The target was 50S ribosomal protein L17 from unclassified Candidatus Peregrinibacteria.

Target sequence: MRHRNKVKKLGLRKDHRTALLRNLTTSLILHDKIRTTEARAKVVSARFGRLMNIVQKKEAREAIRMTPKYLSNTDASRKLLEVLKPKYADRQSGFTRITRIGLRDGDKATLVQIELI

Starting antibody Fv, with heavy (HC) and light (LC) chains each numbered sequentially: VH: EVQLVESGPALVKPTQTLTLTCSFSGFLIGDFDFIMSWIRQPPGKALEWLALINFDSSKDYITYSSSLKTRLTISKDTSKSQVVLTMTNMDPVDTATYYCARQLHFKTVKANFIYLWGRGTLVTVSS VL: QPVLTQPPSASGTPGQRVTISCSGSSSNIGAYSVSWYQQVPGTAPKLLIYGNSSRYSGVPDRFSGSKSATSASLAISGLQSEDEADYYCAAGDKSLPYAVVFGGGTKLTVL

Here is the predicted structure of the unmutated complex.
Amino acid sequence: MRHRNKVKKLGLRKDHRTALLRNLTTSLILHDKIRTTEARAKVVSARFGRLMNIVQKKEAREAIRMTPKYLSNTDASRKLLEVLKPKYADRQSGFTRITRIGLRDGDKATLVQIELI
Amino acid sequence: EVQLVESGPALVKPTQTLTLTCSFSGFLIGDFDFIMSWIRQPPGKALEWLALINFDSSKDYITYSSSLKTRLTISKDTSKSQVVLTMTNMDPVDTATYYCARQLHFKTVKANFIYLWGRGTLVTVSS
Amino acid sequence: QPVLTQPPSASGTPGQRVTISCSGSSSNIGAYSVSWYQQVPGTAPKLLIYGNSSRYSGVPDRFSGSKSATSASLAISGLQSEDEADYYCAAGDKSLPYAVVFGGGTKLTVL
């Protein structure tokens, strides 16, 4: 029943985007920098900013319970709370830097590096 | 503000067993796994890793320095927020500052590092 | 226990760039990321660099780290008198699960 995917694609598109954003945000935290398309990097940057603001405002136990919504890996959650939260304690925004690398060969999408400051 | 405080005797006689306690505070939750380590440093010499215990929610993992493993025992008391190291058959060459440390291990990216150190406690082994 | 190799000493003058090397093997630096620690005499070590090149909280950006194959390097640019300390590299090792193995340390003197 693959051709009935229009309704599933709309739902899967939303679920697919959520999973993609979780994975990219997880990778950013684990590696401190990643390469991706400019469009994805901007969304990941905003998503990381929201996540950081949540963990800065919440009690530690509540922050731990919220991280699975944003992250796909417990190592990333531990690094966020133990290392990154104290590092950015005096900051409310501007946690990342995006640097243009070039164009992807196939579709000419702008490739960037997004990194934690 | 997590704090790690080592406690134990300042002076130990040769052949005695050393017991060191690491008390940790300011750590609001034991809700996720972490590693506590012991490291020593003889006066004027390099850091030497001794032992660790990984507080995994399902079970604890313990690793000892291969050269000292027959003399070391590490344990925890989570109700007291403490980690205890014992070292048997002390010798004057074991004179050192002993540090408790909090460590992170990120398997996914093969990262393993110490991000918090106690102040250290000097243990002198002498007759 | 495996030990990483560092030069026993290094020196520089204020404002200069100094580097401290750290050599290991495929079982440690070749397999695990490198961390660096600063120890001011009479104090406990503190974390400077983790994950090869990431600065820990409160560490000035004149400290930088890098890794290539089984070697790592700590660089300090704009050297200052308060940078006079002992510096240790560390990494995981395949032979010691979860453990950190240290280098022998480098005493940095600011001339």

All structures and outcomes here were computed rather than measured, and real binding may differ.

The HC F113M/LC S54G mutant behaved in the prediction as a binder equivalent to the starting design. HC Phe113 had rested against target Val83 and LC Ser54 had hydrogen-bonded to target Asp32, whereas their replacements only grazed these residues. New packing by HC Leu28 and LC Tyr50 may have compensated. The starting design was retained.

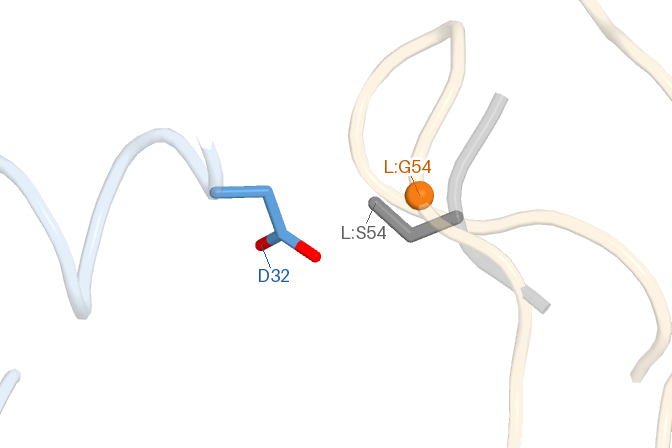
LC S54G near target Asp32, with the old side chain in gray, the new in orange and the target in blue. Only one of the repeated predictions is pictured each time, with dashes for its possible hydrogen bonds; the text follows the consensus of the predictions, so the two can differ.

The affinity of the HC F106E/T108A plus LC Y56F mutant was estimated to be far lower than that of the starting design. HC Phe106 had lain against target Asp75 and Lys79, HC Thr108 had hydrogen-bonded to target Asn73 and Asp75, and LC Tyr56 had touched target Val83. No reliable pose emerged, although a carboxylate near target Asp75 and the missing threonine hydroxyl were plausible liabilities.

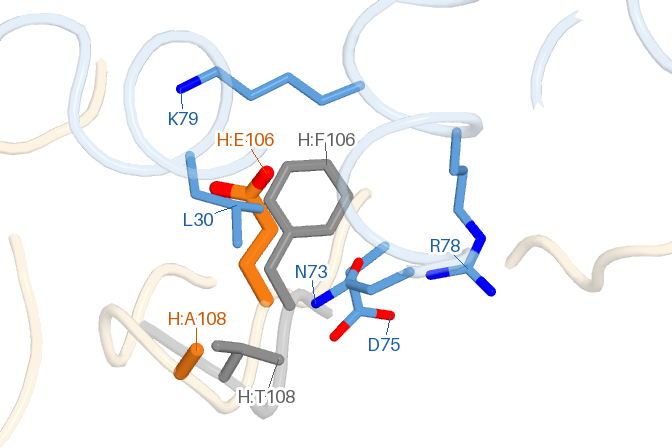
HC F106E and T108A with target Leu30, Asn73, Asp75, Arg78 and Lys79.

All told, the HC F32A/R102N/K107R mutant was predicted to bind much more weakly. It could not be placed with confidence. The substitutions removed a ring lying against target Ile64, Arg78 and Leu81 and the arginine salt-bridged to target Glu82. Either loss seemed likelier to matter than the exchange of HC Lys107, which had bonded to target Asp75 through the backbone.

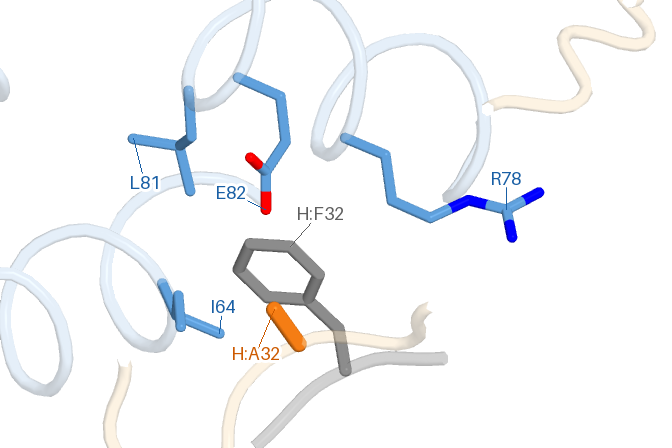
HC F32A, overlaid on the earlier pose, with target Ile64, Arg78, Leu81 and Glu82.

Modelled binding of the HC R102H/V109D mutant fell far short of the starting design, and its pose was uncertain. Histidine, shorter and mostly neutral, probably could not sustain the salt bridge to target Glu82, while aspartate put a charge where valine had nestled against target Leu30 and His31.

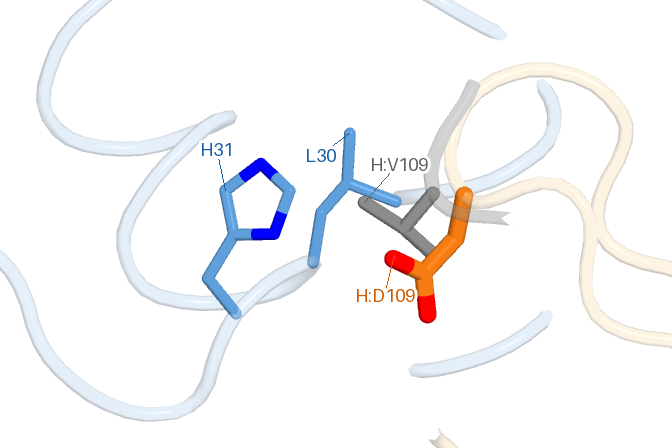
HC V109D with target Leu30 and His31.

Once HC F32M and F106V were in the sequence, predicted affinity was far lower. Methionine kept the former ring's partners and added target Glu82, but HC Val106 touched target Asp75 without reaching Lys79. Nearby, HC Thr108 lost its hold on target Leu30 and Asp75, suggesting that the HC CDR3 loop sat less snugly.

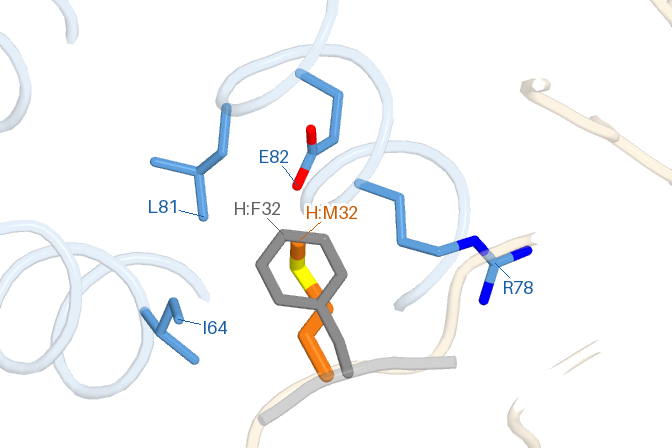
HC F32M with target Ile64, Arg78, Leu81 and Glu82.

The HC K107N/V109G mutant was modelled as a severely compromised binder. Glycine left target Leu30 and scarcely reached His31, and HC positions 107 and 108 lost their hydrogen bonds to target Asp75. Exchanging a hydrophobic side chain for flexible glycine may have loosened the loop.

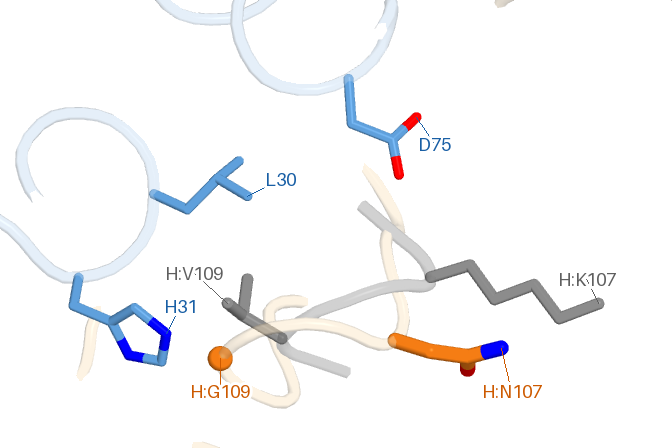
HC V109G and K107N with target Leu30, His31 and Asp75.

The affinity of the HC F32G/F106Y/F113N mutant was estimated to be close to that of the starting design, which remained the best design so far. HC Gly32 and Asn113 gave up the contacts of the former rings. HC Tyr106, however, extended its packing to target Arg78 and Val83 and hydrogen-bonded to target Glu82, while HC Tyr115 ceased to do so. The new tyrosine may have offset the losses.

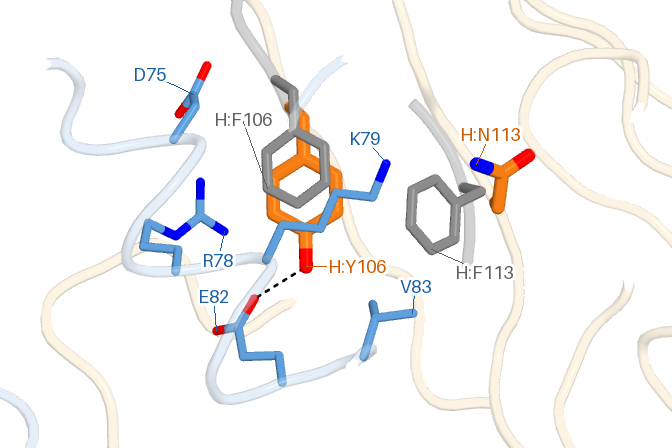
HC F106Y and F113N with target Asp75, Arg78, Lys79, Glu82 and Val83.

Overall, the HC F32Y/F106D plus LC R55W mutant was expected to bind more weakly. HC Tyr32 added a hydrogen bond to target Glu82, and LC Trp55 preserved the backbone bond to target Lys87. The likeliest cost lay with HC Asp106, which replaced aromatic packing with a negative charge beside target Asp75.

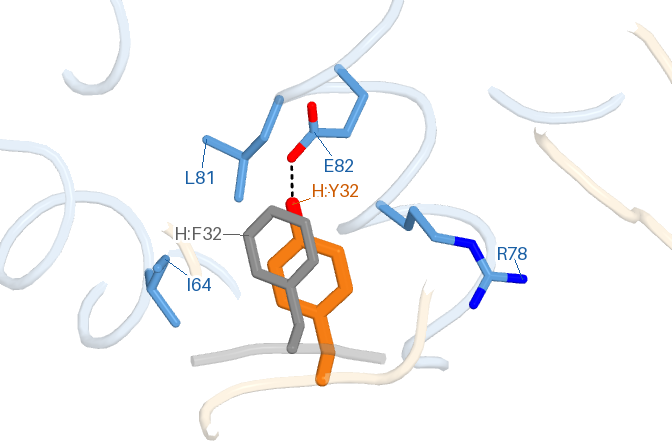
HC F32Y with target Ile64, Arg78, Leu81 and Glu82.

In computed binding, the HC D56H/F106I mutant outperformed the starting design, and both substitutions were carried forward. Isoleucine kept the contacts with target Asp75 and Lys79 and added Leu30, a suitable aliphatic partner. HC Asp33 gained a backbone hydrogen bond to target Arg78 and HC Leu104 settled against target Arg78 and Lys79, although HC Lys107 and Thr108 lost backbone bonds to target Asp75. HC position 56 made no lasting contact before or after, and its contribution was not isolated.

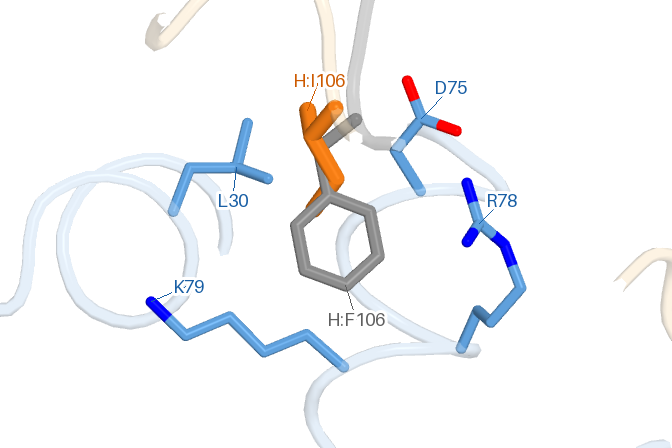
HC F106I with target Leu30, Asp75, Arg78 and Lys79.

With HC F32D, D33S and F113I added, predicted affinity was lower than that of the best design so far. HC Ser33 kept the backbone bond to target Arg78, but HC Asp32 abandoned the ring's site on target Ile64, Ser77, Arg78 and Leu81, and HC Ile113 no longer held target Val83. Fresh packing by HC Phe27 and Ile29 apparently did not make up the difference.

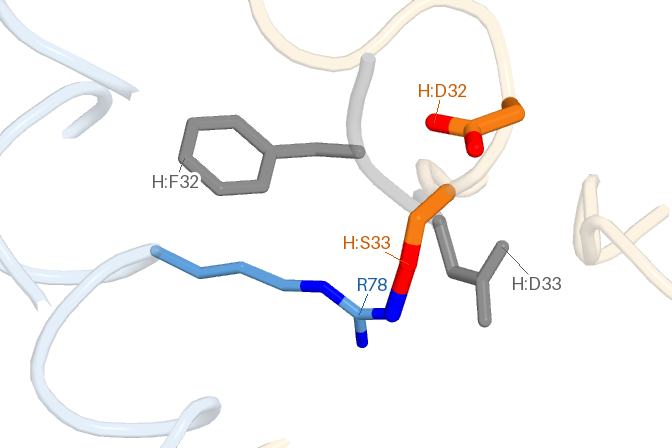
HC F32D and D33S with target Arg78, the earlier binder overlaid on the new pose.

The HC D31Q/I35Q plus LC A99K mutant behaved as an improved binder in the prediction and became the best design so far. HC Gln31 lay against target Ile64 as aspartate had, HC Gln35 just brushed target Arg78, and LC Lys99 made no stable contact. LC Ser57 moved its hydrogen bond from the backbone of target Lys87 to that of Pro86. Removing a charge beside hydrophobic target Ile64 may have helped, but the contacts did not clearly explain the gain.

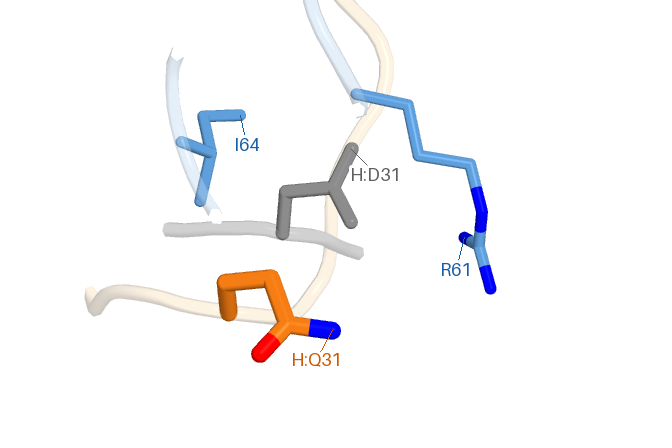
HC D31Q with target Arg61 and Ile64.

The affinity of the HC L104M/Y115F mutant was estimated to be higher than that of the best design so far, and both substitutions were kept. Leucine had contacted target Arg78 and Lys79, whereas flexible methionine spanned target Arg78 and Glu82. HC Phe115 stayed against target Glu82 and Val83 without the former hydrogen bond. A better nonpolar fit along this helix possibly outweighed both that loss and the approach of HC Asp33 to like-charged target Asp75.

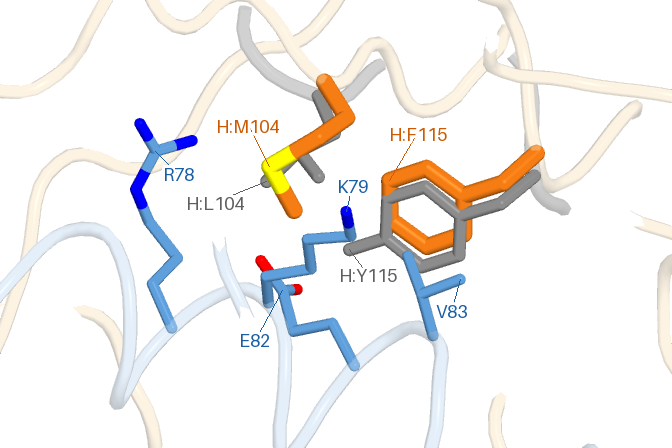
HC L104M and Y115F with target Arg78, Lys79, Glu82 and Val83.

All told, the HC F27Y/LC Y50R mutant was predicted to bind much more weakly, and no dependable pose was found. HC Phe27 had covered target Ala60 and Ile64, while LC Tyr50 had touched target Val83 and hydrogen-bonded to Lys87. Arginine might have been repelled by target Lys79 and Lys87, though a cost from the added HC hydroxyl could not be excluded.

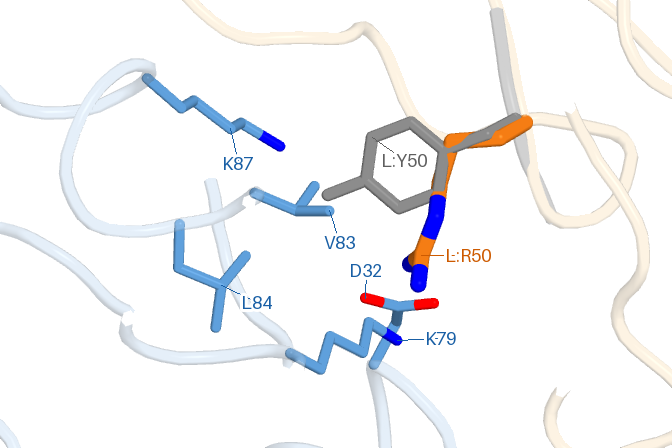
LC Y50R, overlaid on the earlier pose, with target Asp32, Lys79, Val83, Leu84 and Lys87.

Modelled binding of the HC F27M/LC Y56H mutant paralleled the best design so far, which was retained. Methionine let go of target Ala60 and Ile64, histidine only skimmed target Val83, and LC Ser57 lost its bond to target Pro86. These contacts therefore appeared dispensable.

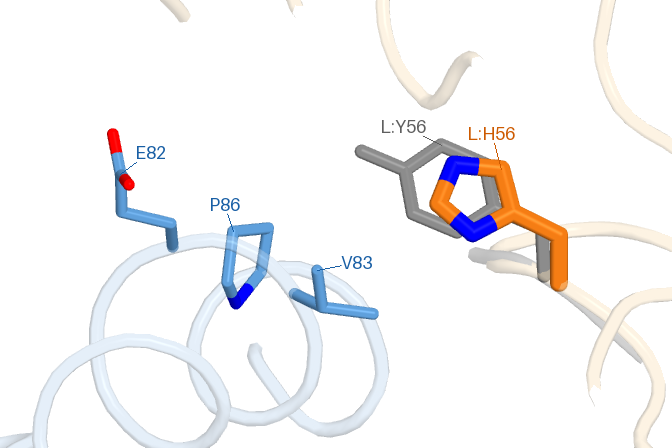
LC Y56H with target Glu82, Val83 and Pro86.

Once HC F27N and LC S57R were introduced, expected affinity was far lower. The binder adopted a different pose, with HC Asn27 off target Ala60 and Ile64 and grazing Gln92. LC Arg57 traded target Pro86 and Lys87 for a salt bridge to target Asp90, close to like-charged Arg91. The new ion pair seemingly could not compensate for the rearrangement.

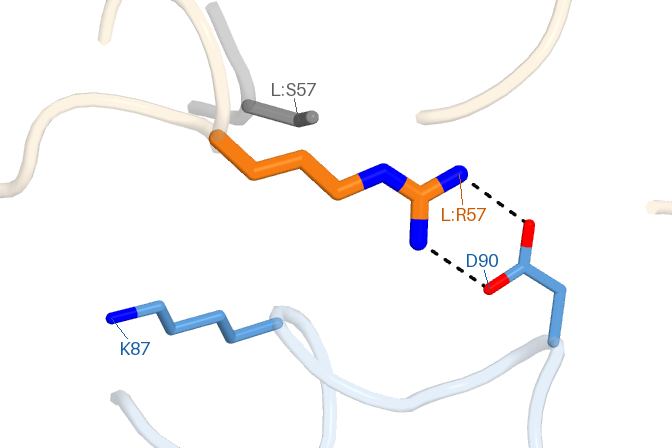
LC S57R with target Lys87 and Asp90, the earlier binder overlaid on the new pose.

The HC H105F/V109I plus LC S57P mutant was modelled as a compromised binder. Both HC replacements preserved their predecessors' contacts. Proline lay against target Pro86 and Lys87 but could not donate serine's hydrogen bond. Since that bond had been lost before without evident cost, other losses may have mattered more: HC Ile106 left target Lys79, HC Phe115 left target Val83, and LC Tyr50 switched its hydrogen bond from target Lys87 to Asp32.

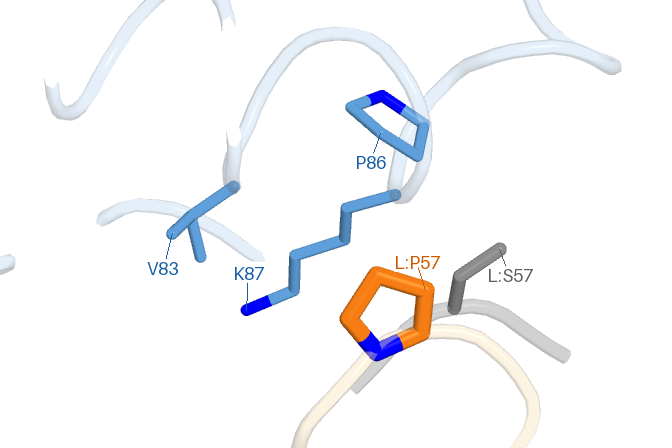
LC S57P with target Val83, Pro86 and Lys87.

The best design overall combined HC D31Q, I35Q, D56H, L104M, F106I and Y115F with LC A99K. It was predicted to bind far better than the starting design, with a confidently modelled interface.

Final sequence: VH: EVQLVESGPALVKPTQTLTLTCSFSGFLIGQFDFQMSWIRQPPGKALEWLALINFHSSKDYITYSSSLKTRLTISKDTSKSQVVLTMTNMDPVDTATYYCARQMHIKTVKANFIFLWGRGTLVTVSS VL: QPVLTQPPSASGTPGQRVTISCSGSSSNIGAYSVSWYQQVPGTAPKLLIYGNSSRYSGVPDRFSGSKSATSASLAISGLQSEDEADYYCAAGDKSLPYKVVFGGGTKLTVL

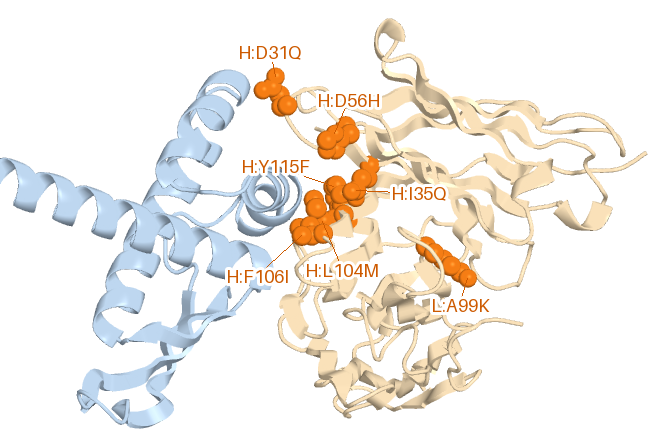
The final complex, with the target in pale blue, the binder in pale orange and the substituted side chains as orange spheres.

The predictions favored a binder that laid largely nonpolar side chains along the target's helical surface from Asp75 to Lys87. Preferred residues, mostly judged in combination, were HC Met104 and Phe115 around target Glu82, HC Ile106 and Val109 at target Leu30, and neutral HC Gln31 with aromatic HC Phe32 at target Ile64. Polar support came from HC Arg102 pairing with target Glu82, LC Tyr50 bonding to target Lys87, and backbone bonds at HC His105 and LC Arg55. Loss of the HC Phe32 ring was tolerated only in the mutant carrying HC Tyr106. The predictions disfavored combinations that placed acidic residues at HC 32, 106 or 109, shrank HC 106 to valine or HC 109 to glycine, replaced HC Arg102, or introduced arginine at LC 50 or 57.